User: The target is a type II toxin-antitoxin system VapC family toxin from the FCB group.

Target sequence: MNAFFDSSALVKRYIEEDGRERVINIFEEASAIGVSVICFPEVISAFCRLQREGNLDKPQYERIKGDMIADFEDFFISAITPQVRGCVTRLLETYSLRAMDALHLGSAIEWQTDTFVSGDKRQIIAAQNEGLDVLDVQSE

Starting nanobody, numbered sequentially: QVQLVESGGGLVQVGGSLRLSCVVSGSIFSSGYVGWYRQAPGKRREMVADISFHGNTLYAGSVKGRFTISRDNAKKTSYLQMNNVKPEDTGVYYCRLDYGKSYWGQGTQVTVSS

The two are predicted to dock like this:
Amino acid sequence: MNAFFDSSALVKRYIEEDGRERVINIFEEASAIGVSVICFPEVISAFCRLQREGNLDKPQYERIKGDMIADFEDFFISAITPQVRGCVTRLLETYSLRAMDALHLGSAIEWQTDTFVSGDKRQIIAAQNEGLDVLDVQSE
Amino acid sequence: QVQLVESGGGLVQVGGSLRLSCVVSGSIFSSGYVGWYRQAPGKRREMVADISFHGNTLYAGSVKGRFTISRDNAKKTSYLQMNNVKPEDTGVYYCRLDYGKSYWGQGTQVTVSS
Repeated sequence: MNAFFDSSALVKRYIEEDGRERVINIFEEASAIGVSVICFPEVISAFCRLQREGNLDKPQYERIKGDMIADFEDFFISAITPQVRGCVTRLLETYSLRAMDALHLGSAIEWQTDTFVSGDKRQIIAAQNEGLDVLDVQSE
Repeated sequence: QVQLVESGGGLVQVGGSLRLSCVVSGSIFSSGYVGWYRQAPGKRREMVADISFHGNTLYAGSVKGRFTISRDNAKKTSYLQMNNVKPEDTGVYYCRLDYGKSYWGQGTQVTVSS
């Protein structure tokens, strides 16, 4: 199956936190992993924030950055095509989403993902209302 | 059922070399982080080396340049090559698989003698 990750879910592949096991299981099951073009900088930003907060030291950061760079060589990376832009516009008109949230979801819809993987409640609710199969990495 | 079995421990002279192996069964090894930890008498268990699913490594400062961790995903095996061993390397060495949940082996004793 094809799985599309937003940044909130993808980060858990690299960082020990709640929901990590669910993310790893999806990576084992998926035939292809898709992400938005904005996912890479969003995840790097999260790593840099952890480092500034003292929750990630330099050797740890360099290792997870290297792992992520290697992963991205194999991902489908969704560009902001006219079709994605149209979908994003409709999503923002329909749901209370931030622009980047709608970009993740719109990219997943246009890629026709089998599963949308997220830890963000607003994206999850919108994805479910769009009829997507959703995996909530923070569900109880 | 996930099982980790360490082997290769034993007695080694100061300055010598030893190679530890950890064979994993009952899980998909390739997506996990694999680590080696050690516990000396009266001390806490500490990380020695760790290797990611892409082969990127971390080492404790005390072993850097002397120990090398590697993995063979086809054999579901991790190796710890210990070179130029010192008395402070004595302890029980444990293999860890982090597959979203941590799995531990039973440990193998390494004793460094002069």

Advisor: All structures and binding effects here are computed predictions, not laboratory measurements.

User: Binder Asn56 in CDR2 rests against target Arg63 and hydrogen-bonds to Asp67. Should I prioritize Asn56Asp?

Advisor: No, predicted binding falls sharply. No reliable binding arrangement emerges, but repulsion between the new carboxylate and target Asp67 is a plausible cause.

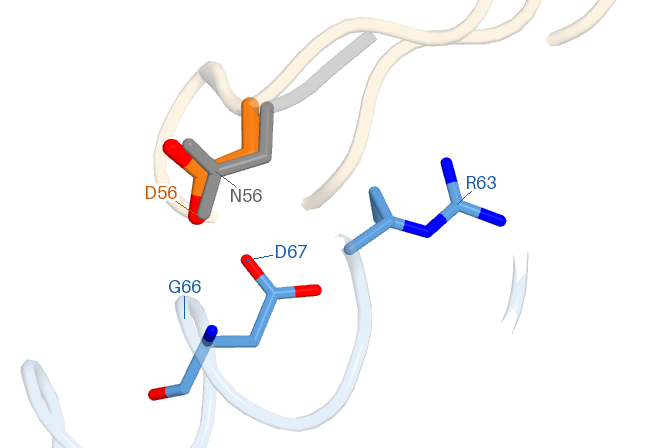
Asn56Asp near target Arg63 and Asp67, with the old side chain gray, the new orange and target residues blue. These views use one predicted model apiece and draw its polar contacts as dashes; the text counts only contacts that most of the models share.

User: Binder Phe53 in CDR2 contacts target Arg13, Tyr14 and Asp67. Would Phe53Trp be a step backward?

Advisor: No, a predicted step forward, and this design becomes the incumbent, the best so far. Tryptophan stays against target Arg13 and Tyr14 and trades the Asp67 contact for a hydrogen bond to Asp71. Its ring NH, which phenylalanine lacks, probably helps. Binder Tyr33 also shifts its hydrogen bond from target Asp67 to the Tyr14 backbone.

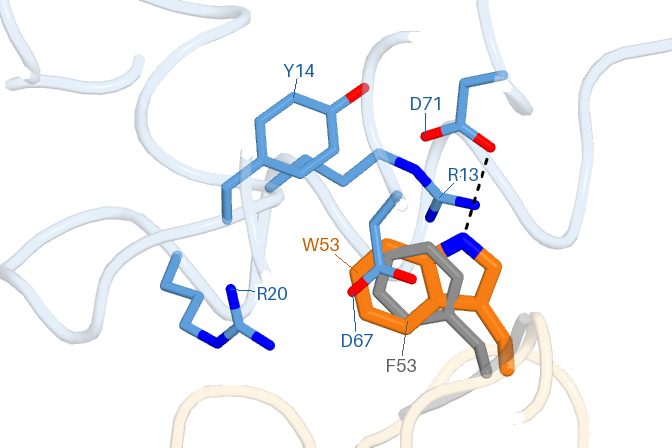
Phe53Trp near target Arg13, Tyr14 and Asp71.

User: Binder Asp98 in CDR3 forms a salt bridge with target Arg20 but lies near the like-charged Glu16. How does Asp98His affect recognition?

Advisor: Predicted recognition suffers. Histidine hydrogen-bonds to target Glu16 but gives up the Arg20 bridge, which seems to outweigh any relief from repulsion.

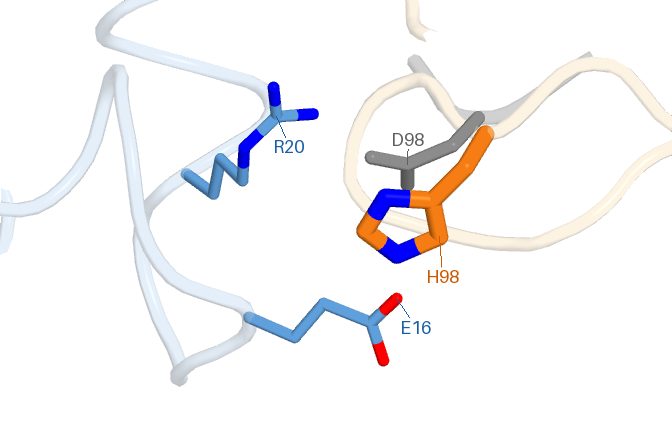
Asp98His near target Glu16 and Arg20.

User: Binder Leu58 nestles against target Pro59, Gln60 and Arg63, while binder Lys101 grazes target Glu21. Is Leu58Val/Lys101Tyr worth prioritizing?

Advisor: No, modelled binding falls. Valine loses target Gln60, and tyrosine still only skims Glu21. Valine's shorter reach may be responsible, though the swaps cannot be separated.

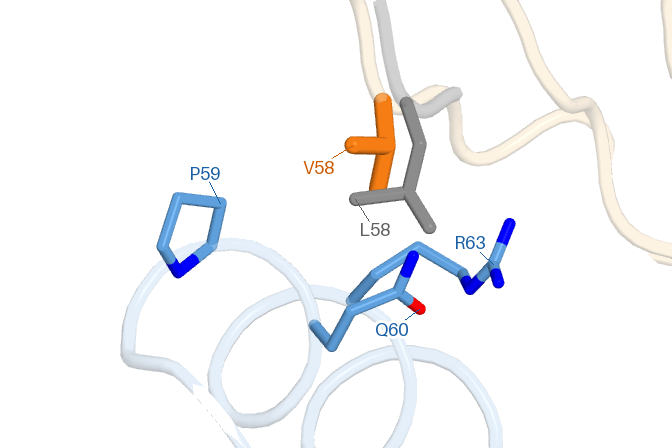
Leu58Val near target Pro59, Gln60 and Arg63.

User: Binder Tyr99 in CDR3 lies against target Ile24 and Glu28. Would Tyr99Ser set the binder back?

Advisor: No, the prediction is more like standing still. Serine only brushes target Glu21 and Ile24. New contacts from binder Ile28 to target Glu28 and binder His54 to target Asp71 may offset the missing ring.

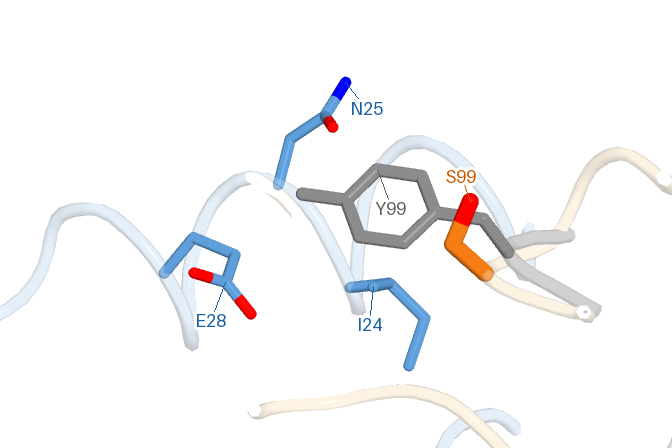
Tyr99Ser near target Ile24 and Glu28.

User: Binder Ser31 in CDR1 hydrogen-bonds to target Glu28, and binder Ile51 scarcely reaches target Arg63. What does Ser31Ala/Ile51Val do to recognition?

Advisor: Predicted recognition is essentially the same. Alanine loses target Glu28 but bonds to Arg13 through its backbone, while valine stays peripheral. Other contacts shift, including loss of binder Tyr33's bond to target Tyr14, and the changes apparently balance.

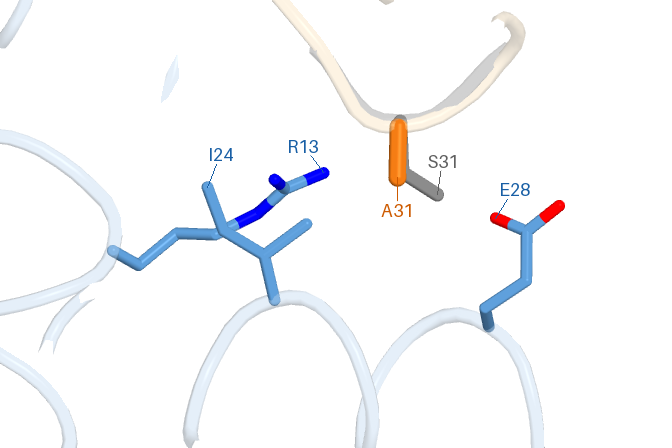
Ser31Ala near target Arg13 and Glu28.

User: Binder Ser30 skims target Glu28, and binder Leu58 meets target Pro59, Gln60 and Arg63. Should I prioritize Ser30Gly/Leu58Ile?

Advisor: No particular reason to; expected binding is about unchanged. Isoleucine keeps all of leucine's partners, probably because it is similarly bulky and nonpolar, and glycine remains at the margin.

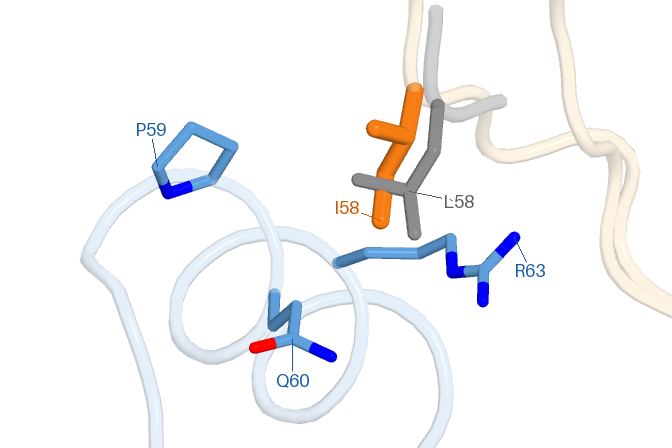
Leu58Ile near target Pro59, Gln60 and Arg63.

User: Binder His54 in CDR2 sits against target Asp67 and Ala70 and hydrogen-bonds to Asp71. Would His54Tyr be a step backward?

Advisor: Yes, predicted binding worsens. Tyrosine keeps those contacts and leans on target Asp71, but binder Trp53 loses its bond to that aspartate. The larger ring may disturb its neighbor.

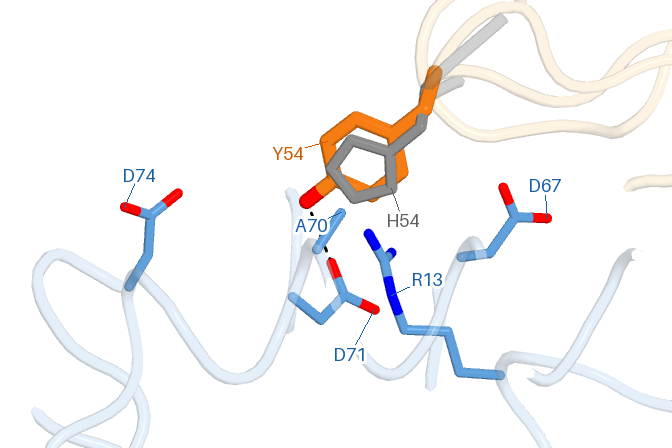
His54Tyr near target Asp67, Ala70 and Asp71.

User: Binder Ser31 hydrogen-bonds to target Glu28, and binder Asn56 to target Arg63 and Asp67. Could you explain the effect of Ser31Asn/Asn56Arg on recognition?

Advisor: Predicted recognition improves, so both swaps join Trp53 in the incumbent. Asparagine keeps the bond to target Glu28. Arginine stretches along target Arg63, Gly66 and Asp67, adding a hydrogen bond to the Gly66 backbone and a salt bridge with Asp67. That charge pairing likely contributes, consistent with aspartate's poor showing here, but neither swap is tried alone.

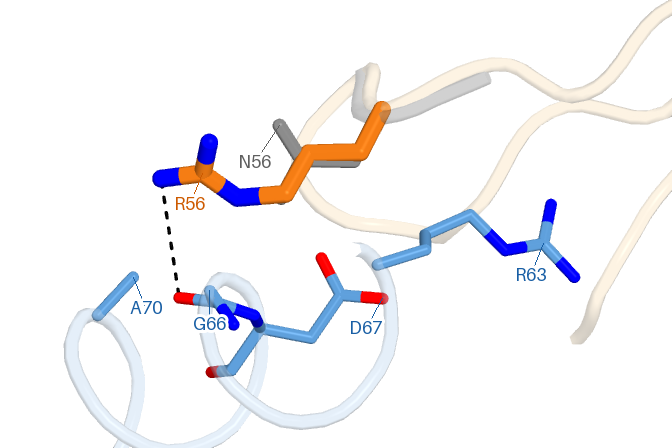
Asn56Arg near target Arg63, Gly66 and Asp67.

User: Binder Tyr33 in CDR1 contacts target Arg20 and Arg63 and bonds to the Tyr14 backbone. Binder Leu58 covers target Pro59, Gln60 and Arg63. Does Tyr33Arg/Leu58Gln deserve priority?

Advisor: No, predicted binding drops steeply, with no dependable complex to inspect. A positive charge beside the target's arginines could be costly, as could a polar replacement for leucine.

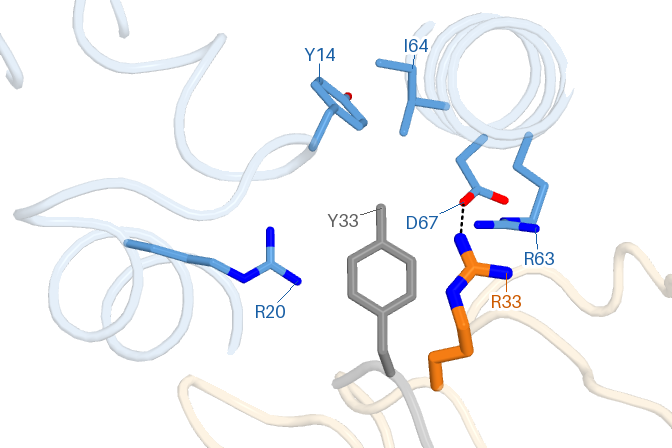
Tyr33Arg near target Tyr14, Arg20 and Arg63.

User: Binder Asn31 hydrogen-bonds to target Glu28, and binder Leu58 still meets target Pro59, Gln60 and Arg63. Would Asn31Lys/Leu58Ala lose ground?

Advisor: Yes, modelled binding is much worse. Lysine touches target Glu28 without the hydrogen bond, and alanine misses Gln60. Binder Trp53 also loses target Asp71, and binder Arg56 loses target Arg63, suggesting that the pair loosens CDR2 more widely.

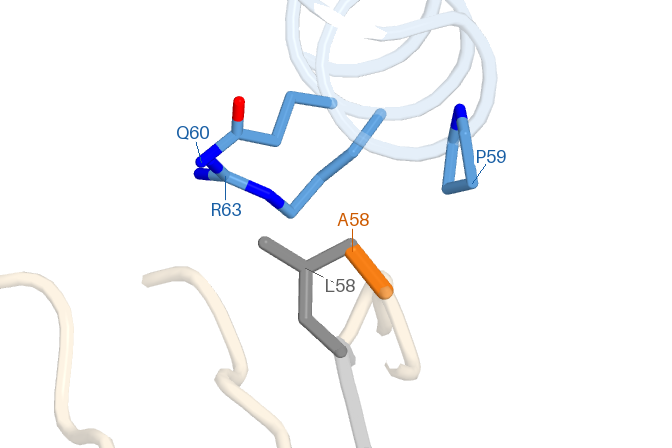
Leu58Ala near target Pro59, Gln60 and Arg63.

User: Binder Ser52 in CDR2 hydrogen-bonds to target Asp67. How does recognition respond to Ser52Asn?

Advisor: It suffers badly in the prediction. Asparagine keeps the bond and presses against target Asp67, but binder His54 loses that residue, and binder Tyr33 turns to it from target Tyr14 and Arg20. The site probably has little room beyond serine.

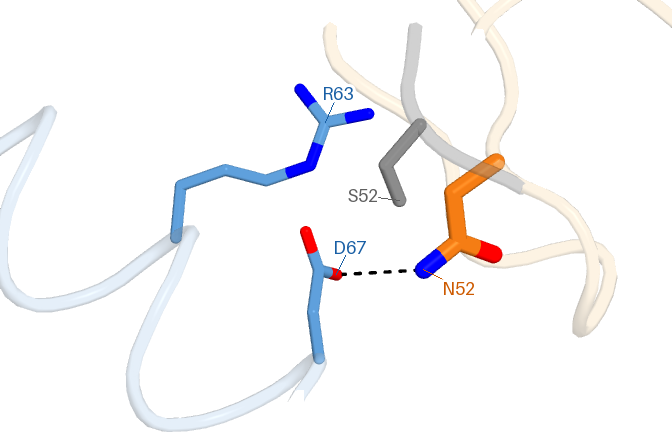
Ser52Asn near target Arg63 and Asp67.

User: Binder Tyr33 touches target Tyr14, Arg20 and Arg63, and binder Asp50 forms a salt bridge with that same Arg63. Should I prioritize Tyr33His/Asp50Ser?

Advisor: No, expected binding falls greatly. The binder's placement is too uncertain to read contacts from. Both swaps may weaken the hold on target Arg63, but their shares are unknown.

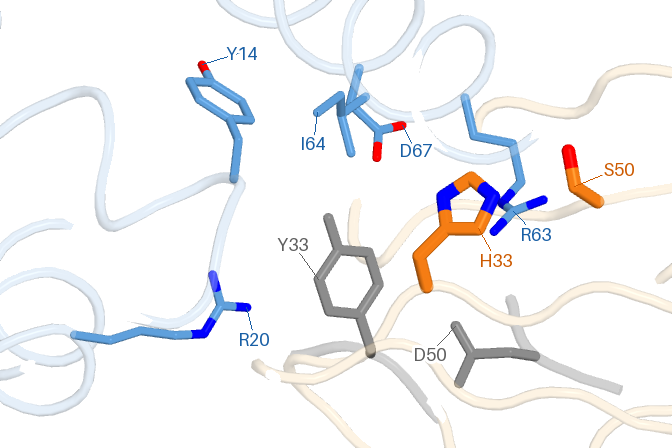
Tyr33His/Asp50Ser near target Tyr14, Arg20 and Arg63.

User: With binder Tyr33 against target Tyr14, Arg20 and Arg63, and binder Lys101 just reaching target Glu21, would Tyr33Leu/Lys101Thr be a step backward?

Advisor: No, predicted binding roughly holds. Leucine only grazes the arginines, but threonine hydrogen-bonds to target Glu21, and binder Asn31 gains bonds to target Arg13. These additions may compensate for the tyrosine.

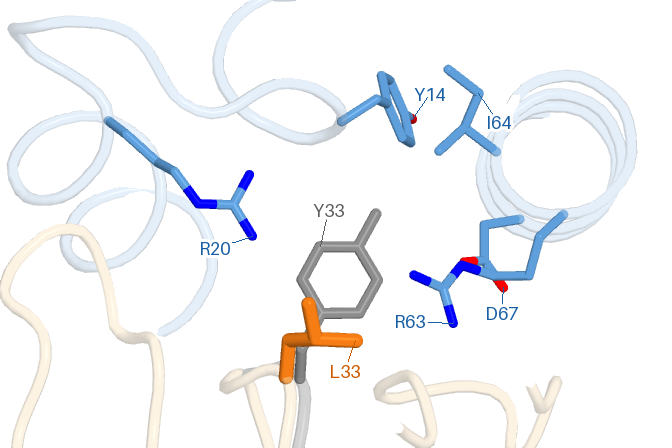
Tyr33Leu near target Tyr14, Arg20 and Arg63.

User: Binder Asn31 bonds to target Glu28, and binder His54 contacts target Asp67, Ala70 and Asp71. What does Asn31Met/His54Tyr mean for recognition?

Advisor: Predicted recognition suffers severely, leaving no trustworthy arrangement. His54Tyr is already unfavorable alone in an earlier design, and methionine's lack of an amide for target Glu28 may compound that.

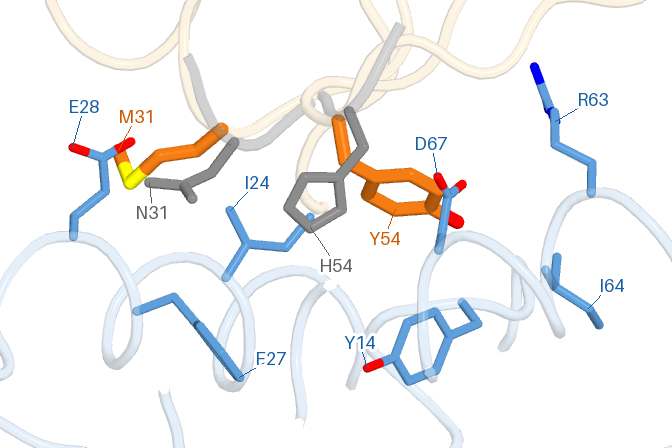
Asn31Met/His54Tyr laid onto the incumbent's pose, near target Glu28 and Asp67.

User: Binder Tyr33 lies against target Arg20 and Arg63 and bonds to the Tyr14 backbone. Is Tyr33Phe one to prioritize?

Advisor: No, computed binding falls. The ring keeps both arginine contacts, but the hydrogen bond goes with the hydroxyl. That bond seems useful unless new contacts replace it, as they may in the Tyr33Leu/Lys101Thr design.

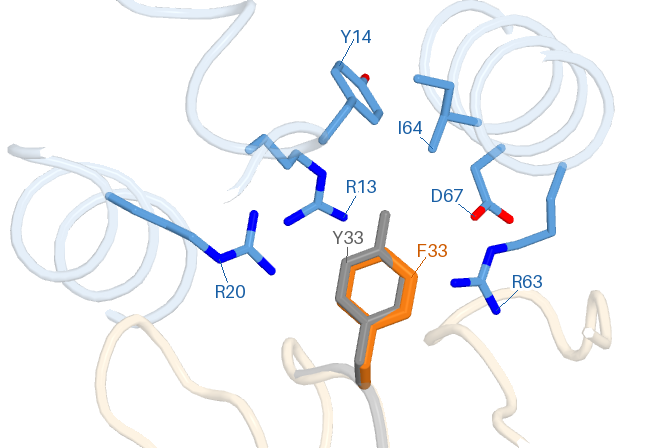
Tyr33Phe near target Tyr14, Arg20 and Arg63.

User: Binder Arg96 in CDR3 forms a salt bridge with Glu16 in a target loop. Would Arg96Gln be a setback?

Advisor: Yes, predicted binding worsens. The shorter, neutral glutamine finds no lasting partner, so the missing charge pair is the likely cause.

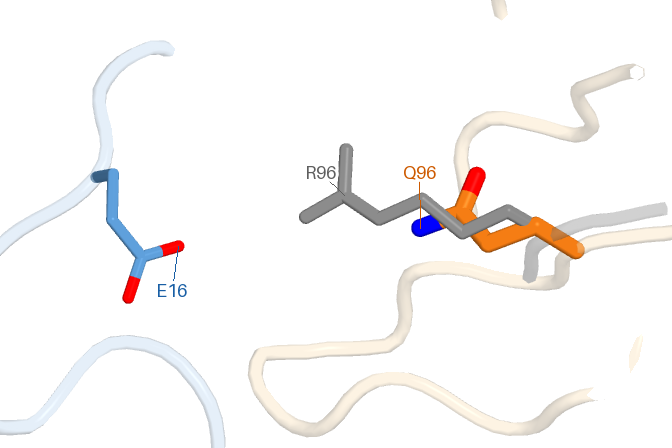
Arg96Gln near target Glu16.

User: Binder Gly100 in CDR3 lightly brushes target Arg20, Glu21 and Ile24. How does Gly100Asn change recognition?

Advisor: Modelled recognition suffers. Asparagine hydrogen-bonds to target Glu21, but binder Tyr99 leaves target Glu28 for Arg20 and Glu21. Glycine may permit a loop shape that suits this helix better.

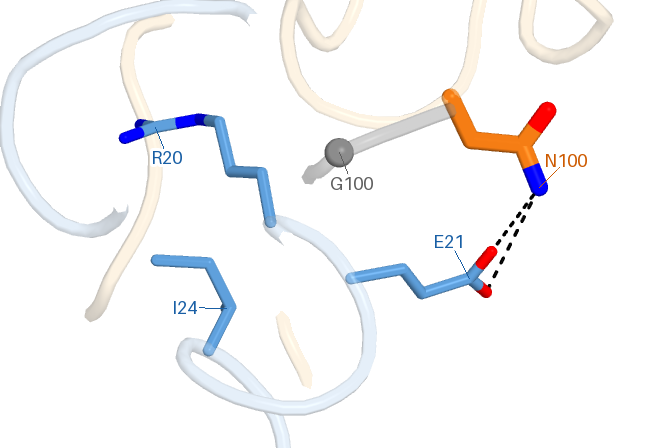
Gly100Asn near target Arg20, Glu21 and Ile24.

User: Which design is best overall?

Advisor: The incumbent carrying Ser31Asn/Phe53Trp/Asn56Arg, predicted to bind far better than the start, with a confidently modelled interface.

Final sequence: QVQLVESGGGLVQVGGSLRLSCVVSGSIFSNGYVGWYRQAPGKRREMVADISWHGRTLYAGSVKGRFTISRDNAKKTSYLQMNNVKPEDTGVYYCRLDYGKSYWGQGTQVTVSS

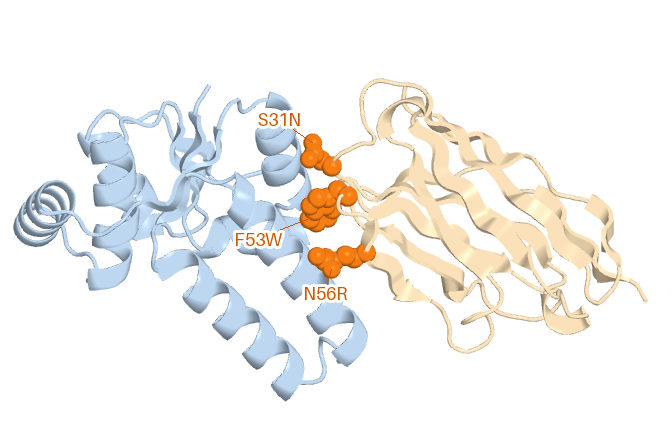
The final complex, target pale blue and binder pale orange, with side chains changed from the start as orange spheres.

User: What does this target want from a binder?

Advisor: The predictions favor a CDR2 matched to the charged target helix bearing Arg63, Asp67 and Asp71. Binder Asp50 and Arg56 supply opposite charges, while Trp53, a small Ser52 and a compact His54 hydrogen-bond to the target aspartates. Leucine or isoleucine suits binder position 58, beside target Pro59.

Around that core, they favor binder Asn31 facing target Glu28, binder Tyr33 reaching the target Tyr14 backbone, and binder Arg96 and Asp98 pairing with target Glu16 and Arg20. Binder position 99 tolerates serine, while 100 prefers glycine to asparagine.

They disfavor an acid at binder position 56, extra bulk at 52 or 54, broken salt bridges and, on evidence from paired swaps only, short or polar residues at 58. A new hydrogen bond is no assurance of better predicted binding when its neighbors lose theirs.